Editing an antibody Fv against excinuclease ABC subunit C

The target is excinuclease ABC subunit C from the Bacteroidota/Chlorobiota group, possibly just one domain of it: MNYFTYIIQSESTEKLYIGQTNNIQNRLLQHNSDISLSTKNKGPWKILFVKGFESRTEAILPEKKLKAFKNKQRILRWIELNSP

The starting Fv is: VH: QVQLQQSGAELAKPGASVNLSCKASGYTYNVLYMHWVKQRPGQGLEWIGYIIINVGLISYNQQFKDKATLTADKSSSTAYMQLSRLTYEDSSVYYCAREVFDLSTLHHIIAVWGTGTTVTVSS VL: DVLMTQIPLSLPVSLGDQASISCRSSQNITSSGGVSFLEWYLQKPGQSPKLLIYKGSNRASGVPDRFSGSGSGTDFTLKISRVEAEDLGVYYCFQDLSKPYTFGSGTKLEIK

The predicted pose of the binder on its target:
Amino acid sequence: MNYFTYIIQSESTEKLYIGQTNNIQNRLLQHNSDISLSTKNKGPWKILFVKGFESRTEAILPEKKLKAFKNKQRILRWIELNSP
Amino acid sequence: QVQLQQSGAELAKPGASVNLSCKASGYTYNVLYMHWVKQRPGQGLEWIGYIIINVGLISYNQQFKDKATLTADKSSSTAYMQLSRLTYEDSSVYYCAREVFDLSTLHHIIAVWGTGTTVTVSS
Amino acid sequence: DVLMTQIPLSLPVSLGDQASISCRSSQNITSSGGVSFLEWYLQKPGQSPKLLIYKGSNRASGVPDRFSGSGSGTDFTLKISRVEAEDLGVYYCFQDLSKPYTFGSGTKLEIK
């Protein structure tokens, strides 16, 4: 599995960020540095959810669905339902 | 309740390696941060690092990066720590500790500790 | 590395006393969002550490309200309003903002 949908949470603000990547380690490092504009100065970030997929197209679908919720509680419930 | 089951005491000679395990049981989210902590006899606590079990992503305290190797088996929710090239200074109790994400508080906190594994390095 | 300095190292008390333990960090461990990355743990003799306070001032589940945490920036305090026998042991502060994460040297709460 080469592609990932992930959800991270700011420990300082409790805000969620939803993304897709082919390298979860590098992407988390970027979020925890001041490089990514969308998460800058809101670190540290922790991973709440990660799921791997065989293609980028498959990984983008959950990303889009989660972003469309625009509701933290719905996202958290989705994580519970999609955890093992 | 969520519990951590650590492997039994280890007796080893200088220069050897030992493998410690820590199995999480109970409800577990998709992602589990498992920390490792060293405590020498009668002394304080030292953070070794963590592994994120589902992802295998690791963060080491630099002081331990050539001493400890963290691995995980996500299917069994088990974290492992190998201590290599043992010296007498590696004789300690080694704790695993997991983060808890509580939906009511929305916080990640290191809240659940294992009972520790004693490693004794002796000729 | 962030050095965590605890004062006092030993705190003899009588049961029912108030107790106060100080923890000072060598760097600011309060984020710009106002979250303090400071935990307090109690290690009773022969036991593993147990969480008391997280993020500076929040009591963990099941911790009695006689425990309170306060402070921000570099100066933090744990207070016990009325010490009970079950409170005896070594108290550690812990910072988890900056890697490597670090513990204080500990404060032993013991009977006079």

The site centres on target strand residues K46 to V50, which meet CDR-H1 and CDR-H3. Both loops also reach the target helix carrying L76, I79 and E80. CDR-H2 lies against target Q25 and V50, while VL covers target loop residues E11, S12 and P44.

Binder residues are marked VH or VL, and numbering runs sequentially along each chain rather than following an antibody scheme. All structures and binding changes here are computed predictions, and none has been checked by experiment.

1. VL K55P ranks lower than the starting design. The CDR-L2 lysine only grazes target E11, and proline makes no lasting contact. VL V35 also loses target S12, and VL F37 loses target P44, so the cost may come partly from disturbing neighbouring CDR-L1.

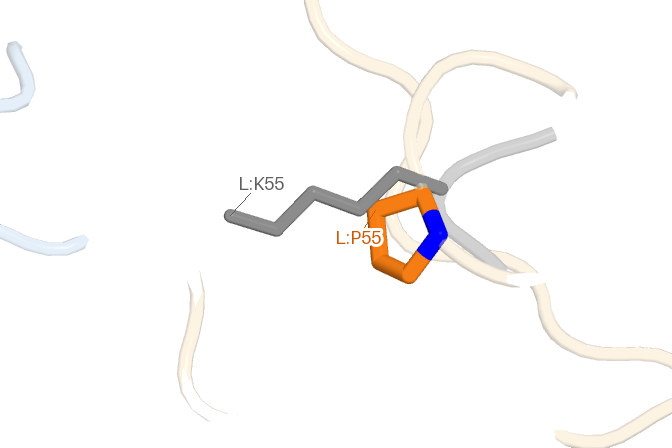
VL K55P, with the old binder laid onto the new pose, the old side chain gray and the new one orange; target residues, blue in close-ups, are too distant to be drawn here. Throughout, dashed lines are the polar contacts of just the one model drawn; the text follows the consensus of the predictions, so the two can differ.

2. VH V31P+I52V+N54Y is a poorer predicted binder than the start. VH P31 keeps target I47 and L48 but loses F49, and the edited CDR-H2 residues give up their faint contacts. VH Y29 and N30 lose contacts too, including the backbone hydrogen bond to target S83. Proline may distort CDR-H1, but the three edits cannot be separated.

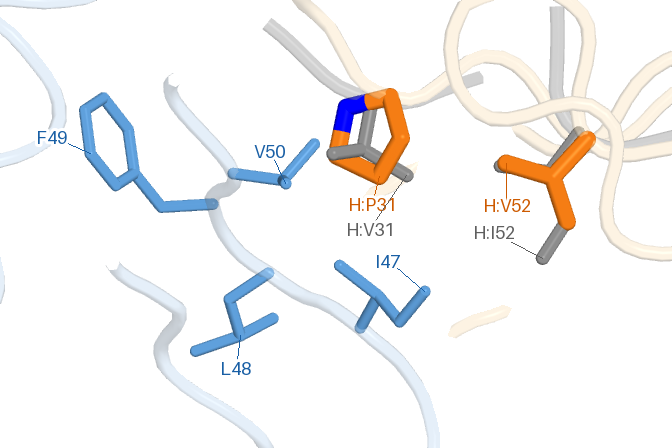
VH V31P and I52V beside target I47, L48, F49 and V50.

3. VH N30F ranks about level with the start, which stays in place. The CDR-H1 asparagine hydrogen-bonds to the backbone of target V50 and, through its own backbone, to target S83. Phenylalanine drops these bonds and rests against target L48, I79 and P84, so new hydrophobic contact may offset the polar losses.

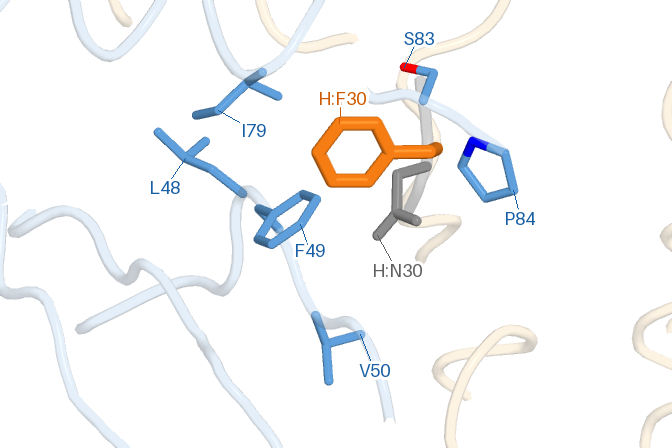
VH N30F among target L48, F49, V50, I79, S83 and P84.

4. With VH Y33G, the Fv is predicted to bind far more weakly. The CDR-H1 tyrosine lies along target K46 and hydrogen-bonds to the backbone of target I47. Glycine has no side chain for either job, and the mutant cannot be placed reliably on the target, which suggests that the tyrosine is an anchor.

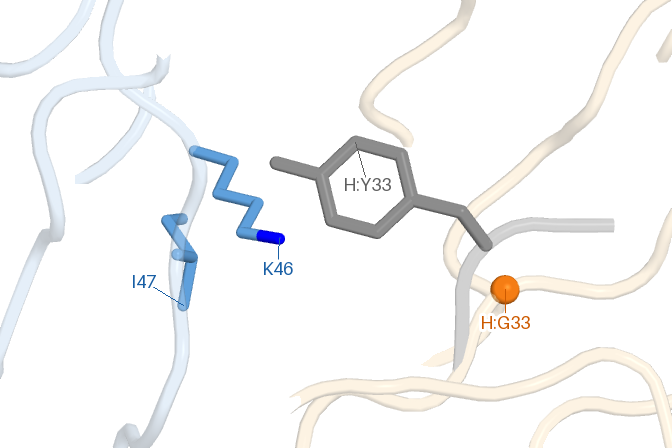
VH Y33G with target K46 and I47.

5. VH L103R is predicted to bind more tightly and becomes the best design so far. The CDR-H3 leucine sits against target L76 and E80. Arginine keeps that contact while adding a salt bridge to target E80 and a hydrogen bond to target Q73; VH Y29 also gains a hydrogen bond to target E80. A long aliphatic stem with a positive tip seems to suit this partly hydrophobic, partly acidic patch of helix.

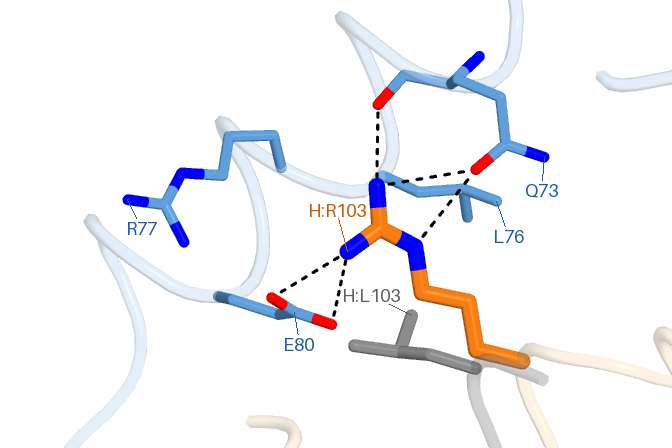
VH L103R next to target Q73, L76, R77 and E80.

6. Adding VH N54Q leaves the ranking essentially unchanged, and the edit is not kept. Asparagine only brushes target V50, and the longer amide finds no stable partner. This CDR-H2 position appears peripheral.

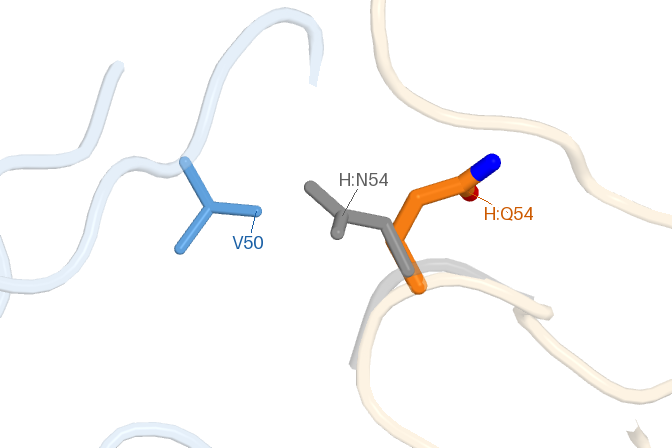
VH N54Q with target V50.

7. VH Y33W ranks far lower than the best design so far. Tryptophan still meets target K46 and hydrogen-bonds to the backbone of target I47, so its own contacts do not explain the drop. CDR-H3 contacts are reshuffled, with VH R103 losing its bond to target Q73 and VH H107 gaining one to target E14. Together with the glycine mutant, this suggests a position fitted closely to tyrosine.

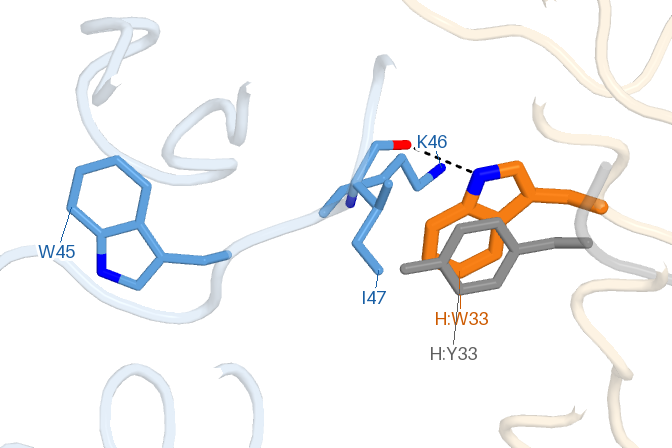
VH Y33W beside target W45, K46 and I47.

8. VL K99P makes no real difference to predicted binding and is left out. Neither lysine nor proline holds a contact with the target from this CDR-L3 position, which probably explains why such a different residue is tolerated.

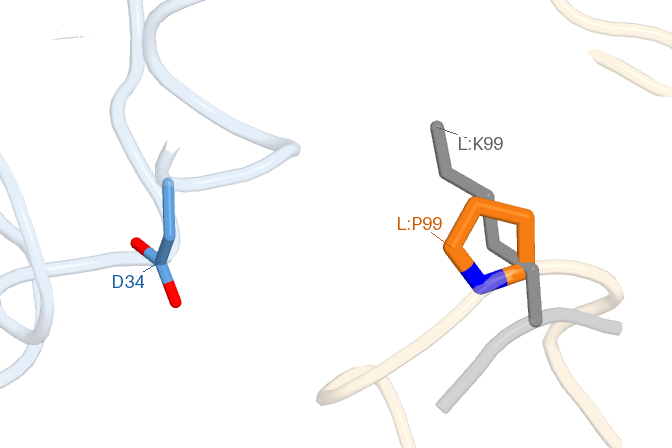
VL K99P with target D34.

9. The mutant VH V31W+F101S+R103L is a far poorer predicted binder. It has no dependable modelled complex, so only the old contacts can be read. VH V31 fits against target I47, L48 and F49, where tryptophan may be too bulky. VH F101 covers target L48 and L76, a job ill suited to a small polar serine. Reverting VH R103 undoes the earlier gain, but each edit's share of this large loss is unknown.

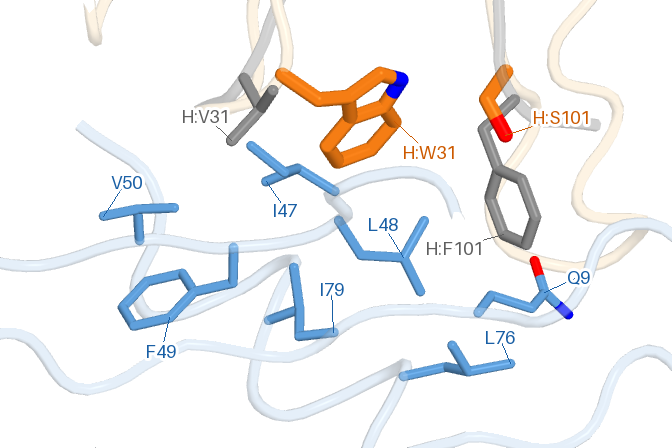
VH V31W and F101S with target Q9, I47 to V50, L76 and I79.

10. VH N30I is predicted to bind more weakly than the best design so far. Isoleucine keeps asparagine's contact with target F49, S83 and P84, but the hydrogen bonds to target V50 and S83 disappear. Unlike phenylalanine, it does not settle against target L48 and I79, so it may have too little to offer in exchange.

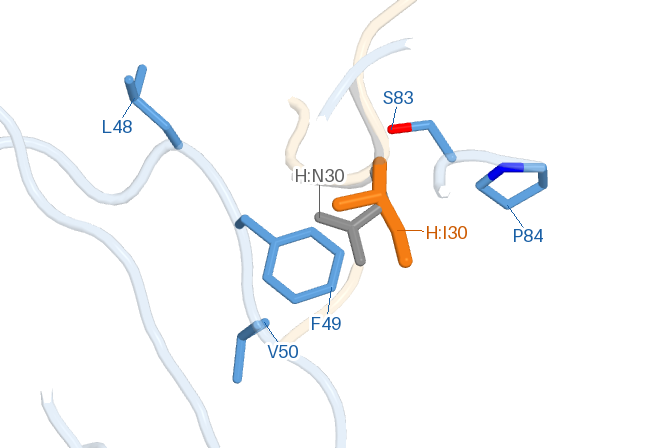
VH N30I among target L48, F49, V50, S83 and P84.

11. VH N54L+H108K, combined with VL V35H, ranks far lower. In CDR-H3, VH H108 hydrogen-bonds to target Q9 and lies against target E11, K46 and L48. Lysine retains only L48 of these and bonds to the backbone of target I47. VH L54 now leans on target V50, VL H35 trades target S12 for E14, and VH Y29 loses target E80. A positive charge near target K46 could be unfavourable, though this mutant does not isolate it.

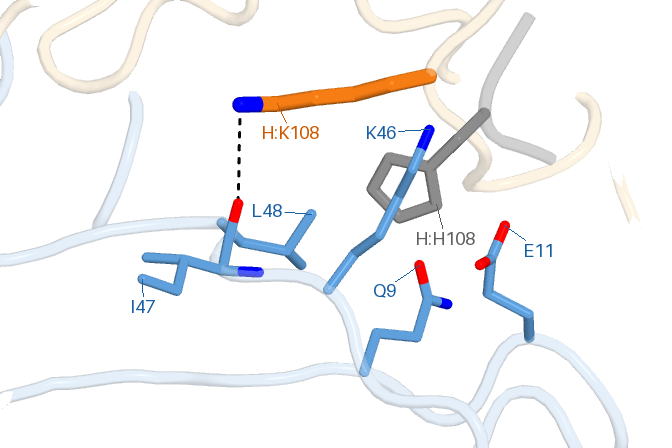
VH H108K with target Q9, E11, K46, I47 and L48.

12. Predicted binding is about the same with VL Y101F, which is not carried forward. The CDR-L3 tyrosine has only glancing contact with target K46, and phenylalanine has none that persists. The hydroxyl seems to contribute little.

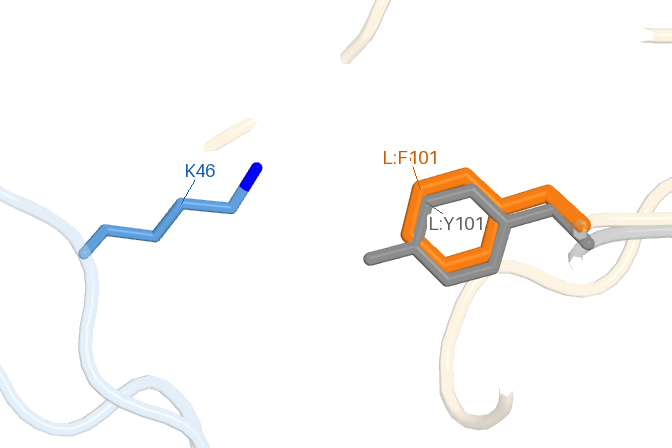
VL Y101F with target K46.

13. VL F37W gives a poorer predicted binder. The CDR-L1 phenylalanine spans target E11 and P44, whereas tryptophan meets only E11. VL V35 also leaves target S12, and the hydrogen bonds from VH H108 to target Q9 and from VH Y29 to target E80 are lost. The larger ring may shift how the whole Fv sits.

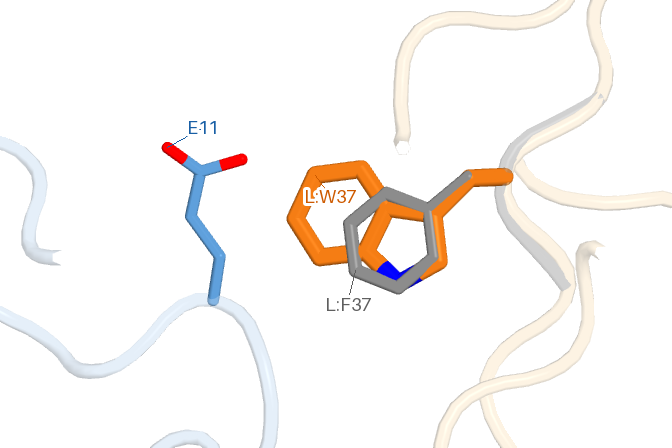
VL F37W beside target E11, with the old binder laid onto the new pose.

14. VH N30L ranks lower than the best design so far. Leucine gives up asparagine's hydrogen bonds and its contact with target F49, S83 and P84, and merely skims target L48 and I79. VH Y29 also loses its bond to target E80. Hydrophobicity without a close fit apparently cannot make up the difference.

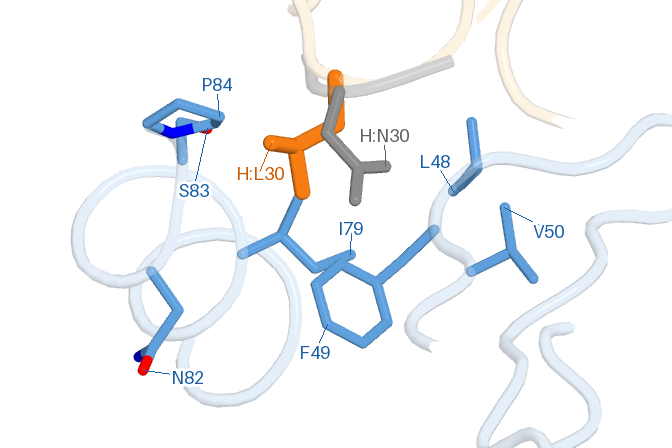
VH N30L among target L48 to V50, I79 and N82 to P84.

15. For VH N30A, the prediction is weaker binding. Alanine makes only marginal contact with target L48 and S83, and the hydrogen bonds to target V50 and S83 are gone, as is the one from VH Y29 to target E80. As with leucine, little seems to replace what is lost.

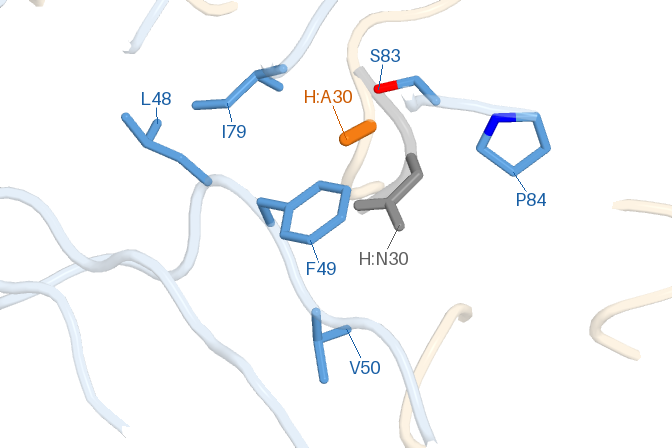
VH N30A with target L48 to V50, I79, S83 and P84.

16. VH F101Y+H108F, combined with VL G33Y, is a better predicted binder and becomes the best design so far. VH Y101 keeps the ring contact with target L48 and L76 and adds a hydrogen bond to target Q9. VH F108 lacks histidine's bond to that glutamine but lies against target Q9, K46 and L48. VL Y33 covers target S12 and T13, where glycine hardly reached S12, and VL S31 gains a hydrogen bond to target S12. Broader aromatic coverage plausibly helps, but no single edit can take the credit.

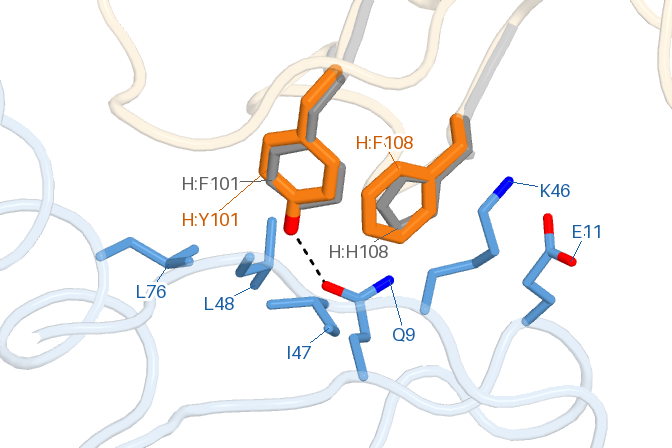
VH H108F and F101Y with target Q9, E11, K46 to L48 and L76.

17. VH N30G ranks higher than that design and is kept. Glycine loses asparagine's side-chain contacts but preserves the backbone hydrogen bond to target S83, which every other replacement here loses. VH V31 gains a backbone-to-backbone hydrogen bond with target L48, while VH Y29 now touches target L48 and bonds to the backbone of target L76. VH R103 lies less closely against target E80 but keeps the salt bridge. Glycine's small size and backbone freedom may let CDR-H1 settle in a way that even alanine does not allow.

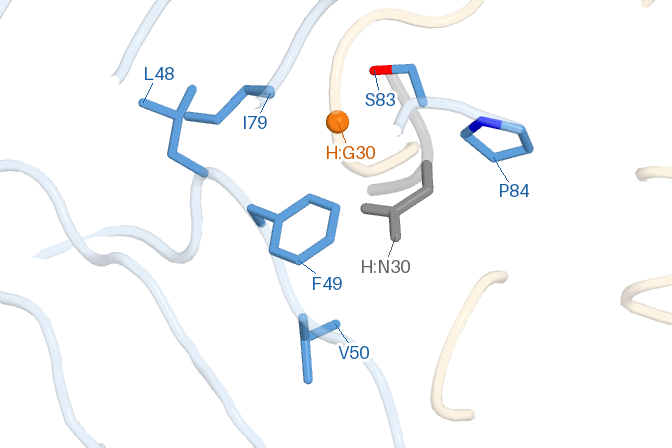
VH N30G among target L48 to V50, I79, S83 and P84.

The best design overall is mutant 17, carrying VH N30G+F101Y+L103R+H108F and VL G33Y. It ranks far higher than the start, and its interface is predicted with confidence.

Its sequence is: VH: QVQLQQSGAELAKPGASVNLSCKASGYTYGVLYMHWVKQRPGQGLEWIGYIIINVGLISYNQQFKDKATLTADKSSSTAYMQLSRLTYEDSSVYYCAREVYDRSTLHFIIAVWGTGTTVTVSS VL: DVLMTQIPLSLPVSLGDQASISCRSSQNITSSYGVSFLEWYLQKPGQSPKLLIYKGSNRASGVPDRFSGSGSGTDFTLKISRVEAEDLGVYYCFQDLSKPYTFGSGTKLEIK

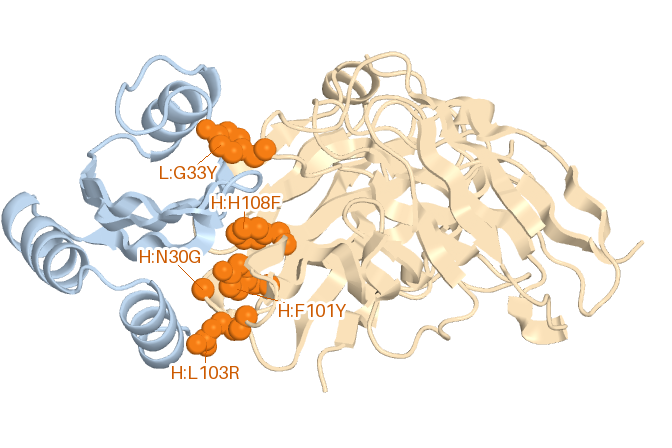
The whole final complex, with the target pale blue, the binder pale orange and the side chains that differ from the start as orange spheres.

So what does this target want from a binder? Along the target strand from K46 to V50, the predictions favour close hydrophobic contact combined with hydrogen bonds to the backbone. That means tyrosine at VH 33, supported in the final model by a compact valine at VH 31 and by VH E99 pairing with target K46. Aromatic rings at VH 101 and 108 cover target L48 and Q9, although the tyrosine and phenylalanine there are favoured only as a set with VL Y33.

Toward the target helix, the predictions favour arginine at VH 103, opposite target E80, and glycine at VH 30, whose backbone bonds to target S83 just beyond it. On the loop side, they favour keeping phenylalanine at VL 37 against target E11 and P44, and lysine at VL 55, which forms a salt bridge with target E11 in the final model.

The predictions argue against glycine or tryptophan at VH 33, aliphatic side chains at VH 30, tryptophan at VL 37 and proline at VL 55. Proline or tryptophan at VH 31, serine at VH 101 and lysine at VH 108 are suspect, but appear only in combined mutants. The single edits at VH 54, VL 99 and VL 101, where there is little or no target contact, leave predicted binding about where it was.